Antibody Fv variants against an Acidobacteriota ACT domain-containing protein

The starting design is an antibody Fv that sits with its CDR-H3 loop against a patch of strand and loop on the target, an ACT domain-containing protein from an Acidobacteriota bacterium. Every structure and binding outcome here is computed, and none has been measured.

Target: MAIMKQITVFLENVPGRLATLCNTLEERGVNLQAMTTSETSEYGVVRMIVDDVDAATEALKQVELPFSIVDVLGVEFPDKPGALGKVTLQLANAGVNVDYAYITVASDSGNALGVFKVADPPKAEAILLSASSEDQ

Starting design: VH: EVQLLESGPGLVKPSQTLSLTCTVSGGSISSDNVDWSWIRQHPGKGLEWIGYIDSSGKTSYNPSLKSRVAMSVDTSKNQFSLTLSSVTAADTAVYYCARPYRVLHAVYIWGQGTLVTVSS VL: DIQMTQSPSSLSASVGDRVTIACRASQSVEDLLNWYQQKPGKAPKLLIYAIEHRESGVPSRFSGSGSGTDFTLTISSVRPEDFATYFCQQVKSEPFTFGQGTKVDIK

Computed backbone of the complex, before any changes:
């Protein structure tokens, strides 16, 4: 479980823009660990976790794409029925609202990795850590 | 790394034509997909979007000014220009050239601004 | 044209204060709302785009919120370098229009 940096990139809604973004990151050796996309009124939004935030942001500046960086909560949990529900219930019981989330597979362990946008990631982390120690 | 610099006369007489040029460095007008923009700020007032021109010469102008405004691109000099005809004292302002993000139209690069005074 | 109205027109604050600036659009601009900072004698500087997203290099004490017609810029703990004029801008519909500005002065 860790506080991670998410890069949010804003793209025109035209063919090829996401592919260009991915090629830009590839050229700099940046590995994309997780990604989700969404669409607003006139543009696309790409949310991503990368292995090298500094290299990624330098690449985005050089191609002059608008982006922002936010802290998010990363939680690994077993890839089994009910595991996600347990994490979300622990957050709900502590009154932590989740603005959005996305899920991928943690490449090293085969566990699920959940990425959660919350108002106070350090506080949410502390809540989950205290709940984890009670399970032991 | 892209920089914008306005140039032109600081004083223009009423009824004449105001002409300004923006020189682009660190970027390319011919190859960058940008709406090269002009924005002005009246003394003691807010900002007014004038319009833009892109690398193909396509323009969009503020309807309040469109009968008097023209913009052009000179790719050989890496410059874009603004003319405003039949000026009055109401056209006295600081004029900025600007580079917005294409997707969100937010201006992330501004020129330094040049004051143009319309006076007898 | 979409009119953008800021309030207050000016305010005084001490270093460390929380400052909020409101911006209202005459019709919905969805999330196509930007904020700029301008210091005397300088060009405006982009702070926030699409309501809440900080431009690279903008300190985290700046935040934006709102939707539709009502928007807020917040400085959580104002610093000496934040005394400036702030403008909102809608980019939903041409002509892209700005609020009249809010001047933040030292108390």

Binder residues carry H: (heavy) or L: (light), and target residues have no prefix. Numbering is sequential along each chain.

In CDR-H3, H:Val103 nestles among Phe10, Leu11, Glu12, Tyr43 and Pro66, with H:Tyr101 and H:Leu104 on either side. H:Arg99 forms a salt bridge with Glu64, and H:Arg102 with Glu12. The light chain meets Glu42 and Tyr43 through CDR-L1 and CDR-L3, and reaches Phe10, Lys61 and the stretch from Pro66 to Ser68 through CDR-L2 and the adjoining framework. Each variant is built on and compared with the parent, the best design so far.

Per the model, H:R102K with H:L104E probably lowers affinity sharply. In the parent, H:Arg102 pairs with Glu12, and H:Leu104 lies against Phe10 and Tyr43. The variant cannot be placed reliably on the target. Lysine keeps the positive charge, so an acid beside aromatic rings is the likelier culprit, though the changes are not tested separately.

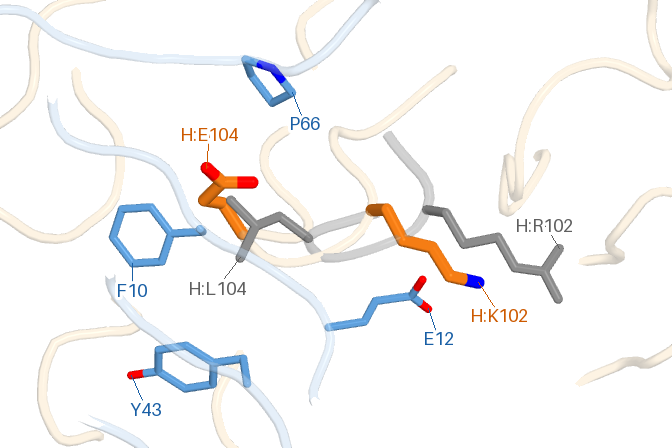
H:L104E and H:R102K near Phe10, Glu12, Tyr43 and Pro66, with old side chains gray, new ones orange and target residues blue. These views use one predicted model apiece and draw its polar contacts as dashes; some don't hold up in repeat predictions, and the text doesn't count them.

In the H:N33W plus L:D31H variant, the predicted bond with the target is weaker than in the parent. In CDR-H1, tryptophan rests on Arg17 and Leu65, where asparagine only grazes Glu12 and Arg17. In CDR-L1, histidine gives up the aspartate's hydrogen bond and close fit with Tyr43. H:Arg102 also ends up near the like-charged Arg17. These costs may outweigh the added contact.

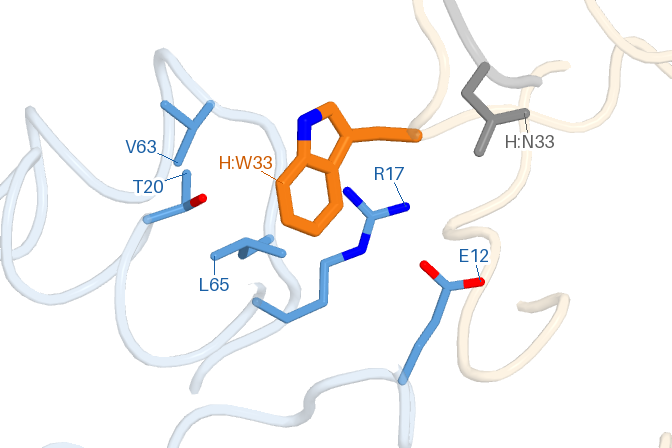
H:N33W with Glu12, Arg17, Val63 and Leu65.

With H:L104F, the binder is predicted to bind more weakly than the parent. Phenylalanine still meets Phe10 and Tyr43, but H:Val103 loses Pro66 and L:Leu32 loses Tyr43. The ring seems too bulky here, disturbing its neighbors' fit.

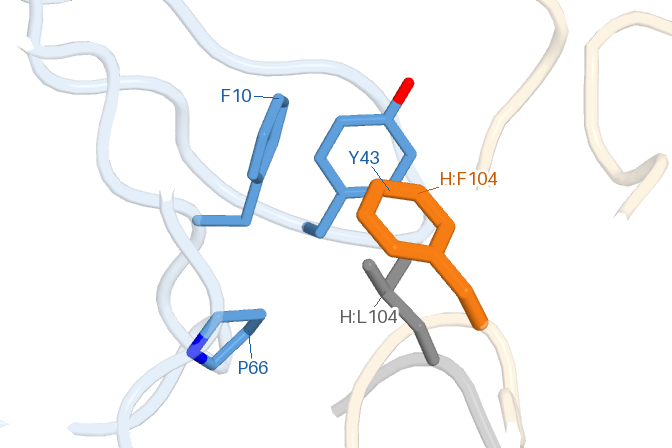
H:L104F with Phe10, Tyr43 and Pro66.

What L:R54S does, basically, is leave modelled binding about as it was. This CDR-L2 arginine only brushes Phe67 and Ser68, and serine still brushes Phe67, so the long charged side chain appears to contribute little.

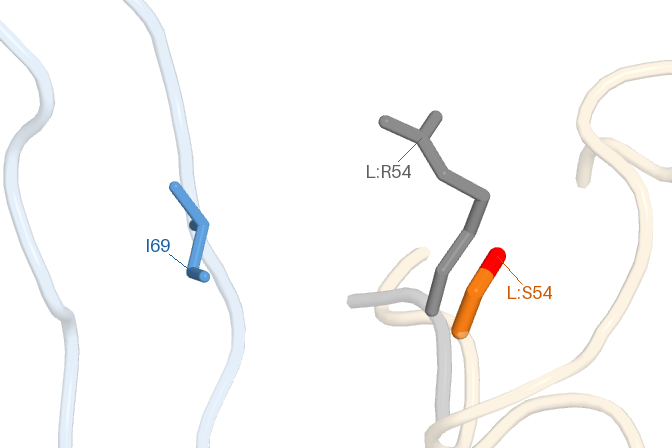
L:R54S with Ile69.

Pairing H:I109T with L:R54L is roughly neutral for predicted binding. Threonine loses the isoleucine's faint touch on Glu64 at the end of CDR-H3, while leucine skims Phe67 and Ser68 as arginine does. The H:Arg102 salt bridge and the close fit of H:Tyr108 against Glu64 also lapse, which suggests that neither is essential.

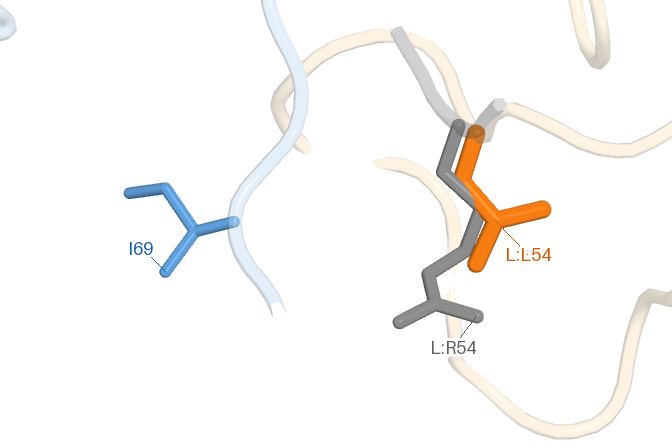
L:R54L with Ile69.

H:V103E with L:D31S makes the binder bind the target far worse in the prediction. No dependable pose remains. The pair removes both the central valine and the aspartate that hydrogen bonds to Tyr43. Burying a glutamate among Phe10, Leu11 and Pro66, next to the acidic Glu12, is plausibly very costly, but its share is not isolated.

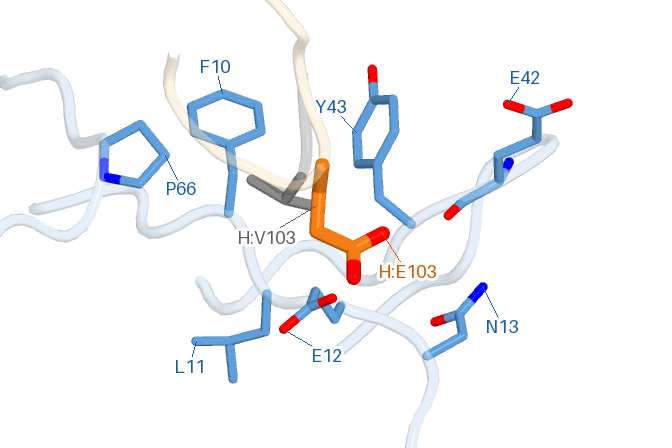
H:V103E, with the variant laid onto the parent's pose, among Phe10, Leu11, Glu12, Tyr43 and Pro66.

According to the model, H:Y101T with L:Y49W probably cuts affinity severely. In the parent, H:Tyr101 lies along Glu64, Leu65 and Pro66, while the framework residue L:Tyr49 covers Phe10 and Pro66 and hydrogen bonds to the Phe67 backbone. The variant's placement is too uncertain to show contacts. Threonine may be too short, tryptophan too large, or both.

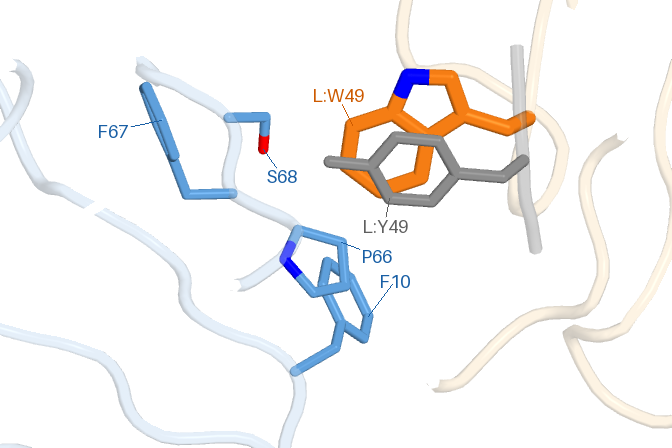
L:Y49W with Phe10, Pro66, Phe67 and Ser68.

In the L:K92I variant, the computed bond with the target is about as strong as in the parent. The CDR-L3 lysine forms a salt bridge with Glu42, whereas isoleucine makes no lasting contact. Exposed ion pairs compete with water, which may be why this one is dispensable.

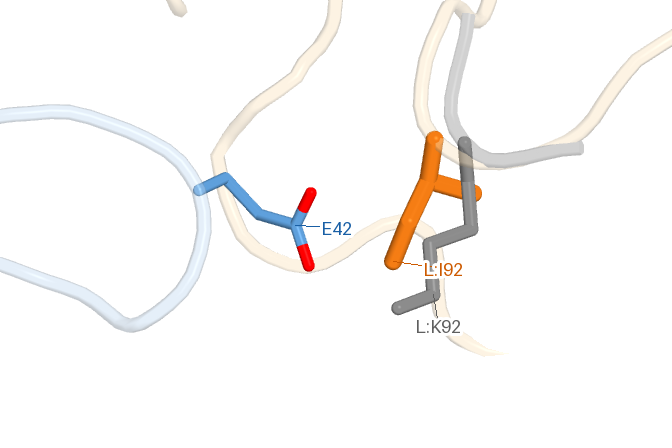
L:K92I with Glu42.

The binder carrying H:Y101L is expected to bind more weakly than the parent. Leucine keeps Pro66 but loses Glu64 and Leu65, and H:Arg102 comes close to Arg17. The tyrosine's length and broad face seem necessary to span this loop.

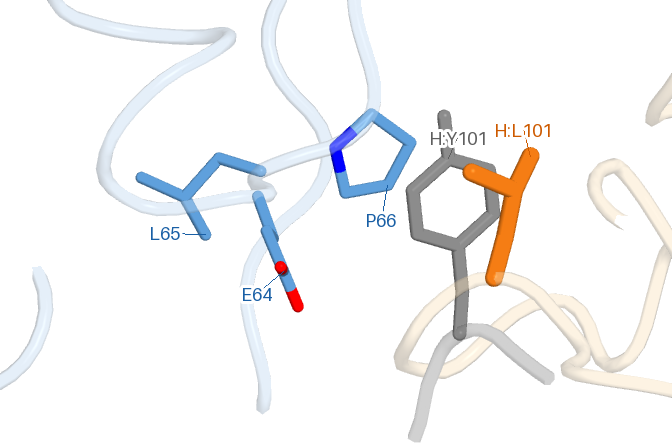
H:Y101L with Glu64, Leu65 and Pro66.

The effect of H:L104G with L:D31V is to reduce predicted binding greatly. The model finds no trustworthy pose. Glycine offers no side chain to Phe10 and Tyr43, and valine cannot replace the aspartate's hydrogen bond. Stripping support from Tyr43 on both chains at once may explain the size of the drop.

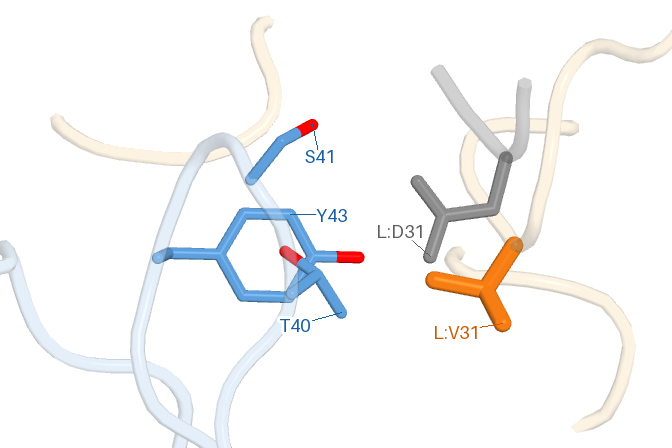
L:D31V with Thr40, Ser41 and Tyr43.

The combination of L:H53Y and L:S56I, both in CDR-L2, helps predicted binding. Histidine touches Phe10 and hydrogen bonds to Ser68, whereas tyrosine spreads over Thr8, Phe10 and Ser68 and hydrogen bonds to Arg47. Isoleucine trades the serine's hydrogen bond with Lys61 for contact with Phe67, and the L:Arg54 backbone gains a hydrogen bond to Ser68. Fuller coverage of the strands likely explains the gain, though neither change can be credited alone. This variant becomes the parent.

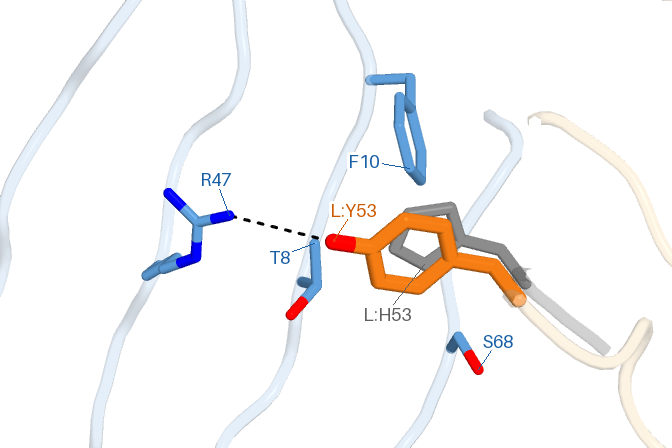
L:H53Y with Thr8, Phe10, Arg47 and Ser68.

H:V34L makes the binder bind much as before in the model. This CDR-H1 valine has no persistent target contact, and leucine only just reaches Glu64. H:Arg102 loses its salt bridge and nears Arg17, with no evident net cost. The parent is kept.

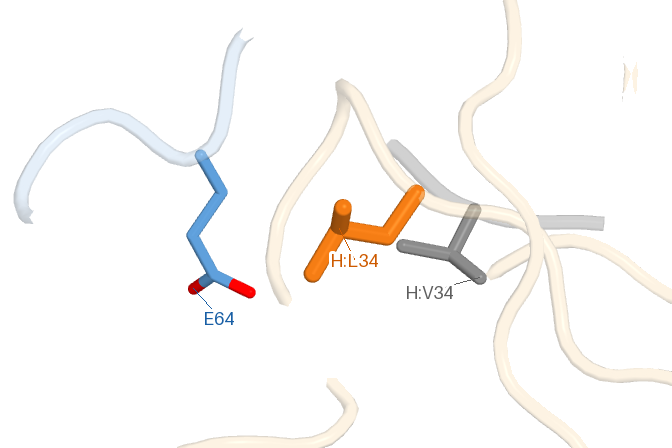
H:V34L with Glu64.

By the model's estimate, L:Y49F probably boosts affinity. Removing the hydroxyl ends the hydrogen bond to the Phe67 backbone, but the ring keeps Phe10 and Pro66 and now sits against Phe67. H:Leu104 also gains contact with Pro66. A wholly nonpolar ring apparently settles better into this hydrophobic patch. The change is carried into the new parent.

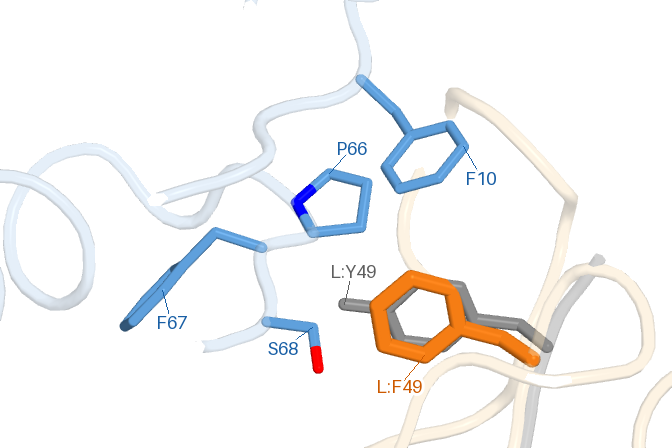
L:Y49F with Phe10, Pro66, Phe67 and Ser68.

In the H:Y101L plus H:R102F variant, the modelled bond with the target is weaker than in the parent. Leucine again keeps only Pro66, while phenylalanine leans on Glu12 as the arginine does. H:Val103 loses Phe10 and Leu11, and H:Tyr108 loses its hydrogen bond to Glu64. Since H:Y101L alone is unfavorable on an earlier parent, it may account for much of this.

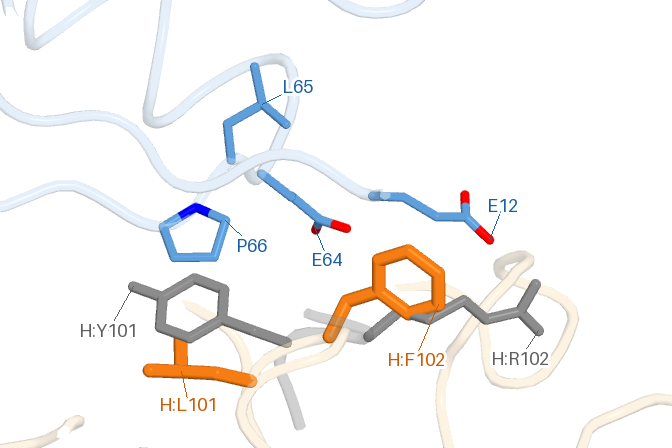
H:Y101L and H:R102F with Glu12, Glu64, Leu65 and Pro66.

With H:V34L on the current parent, the binder is predicted to bind about as strongly as without it. Neither valine nor leucine holds a contact with the target here, consistent with a peripheral position.

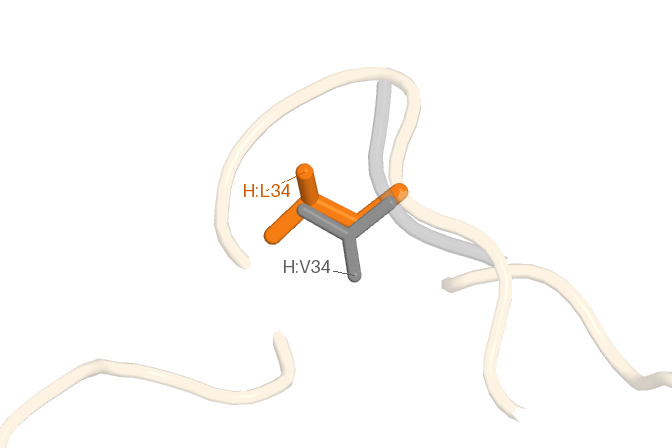
H:V34L, with no target residue close enough to be drawn.

What H:L104V does is leave computed binding essentially unchanged. Valine reaches Phe10, Tyr43 and Pro66 just as leucine does, so a smaller branched side chain seems sufficient. The parent keeps leucine.

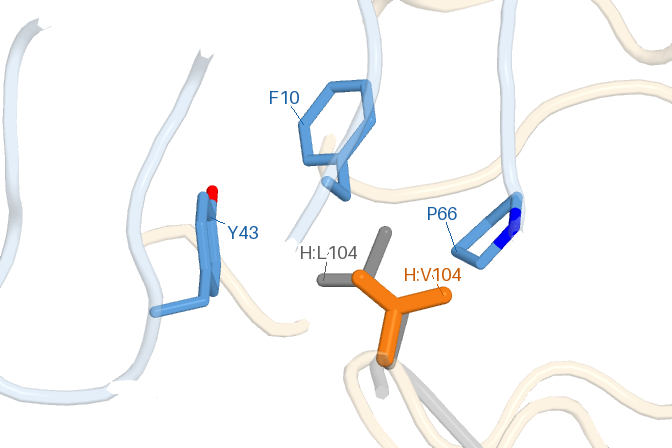
H:L104V with Phe10, Tyr43 and Pro66.

Together, H:Y108F and L:I56E help predicted binding. In CDR-H3, phenylalanine stays against Glu64 without the tyrosine's hydrogen bond. Glutamate keeps the isoleucine's contact with Phe67 and adds Lys61, whose charge complements it, although no salt bridge is seen. H:Leu104 loses Pro66, but CDR-H1 engages: H:Ser31 hydrogen bonds to Glu64, and H:Asn33 hydrogen bonds to the Val63 backbone and touches Leu65. The gain may come from either change or from these new contacts, and both changes are kept.

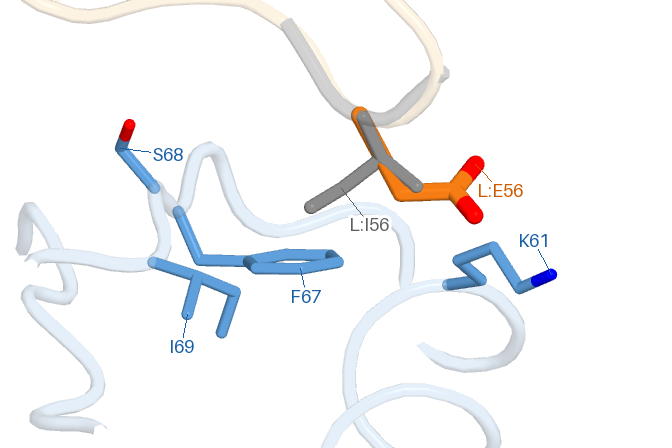
L:I56E with Lys61, Phe67, Ser68 and Ile69.

This variant is the best design overall, combining H:Y108F, L:Y49F, L:H53Y and L:S56E. Its interface is modelled with confidence, and it is predicted to bind far better than the starting design.

Final design: VH: EVQLLESGPGLVKPSQTLSLTCTVSGGSISSDNVDWSWIRQHPGKGLEWIGYIDSSGKTSYNPSLKSRVAMSVDTSKNQFSLTLSSVTAADTAVYYCARPYRVLHAVFIWGQGTLVTVSS VL: DIQMTQSPSSLSASVGDRVTIACRASQSVEDLLNWYQQKPGKAPKLLIFAIEYREEGVPSRFSGSGSGTDFTLTISSVRPEDFATYFCQQVKSEPFTFGQGTKVDIK

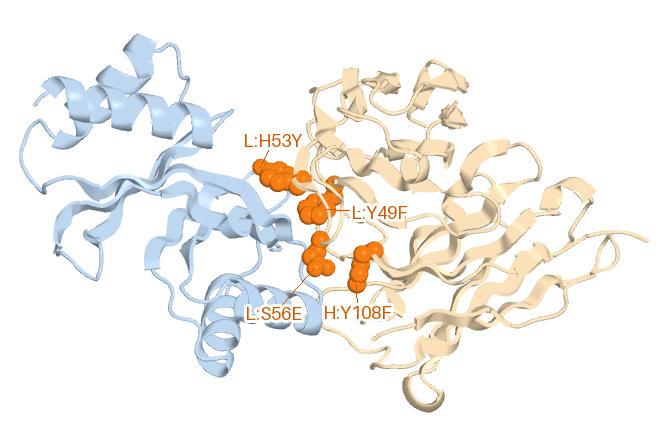
The whole final complex, with the target pale blue, the binder pale orange and side chains that differ from the start as orange spheres.

The predictions favor a close, mostly nonpolar fit over Phe10, Tyr43, Pro66 and Phe67. CDR-H3 carries the center with a long aromatic at H:101, valine at H:103, and leucine or valine at H:104. On the light chain they favor phenylalanine over tyrosine at L:49 and, on evidence from paired changes, tyrosine at L:53, glutamate at L:56 and the original aspartate at L:31. Around Glu64, the best design has phenylalanine at H:108, hydrogen bonding from CDR-H1 and the untested H:Arg99 salt bridge. H:34, L:54 and L:92 tolerate the replacements tried.

The predictions argue against shortening H:101 or placing a bulky ring at H:104. From paired changes only, they also caution against acids at H:103 or H:104, glycine at H:104 and tryptophan at H:33 or L:49. Several individual hydrogen bonds and salt bridges appear expendable, provided the hydrophobic center stays well filled.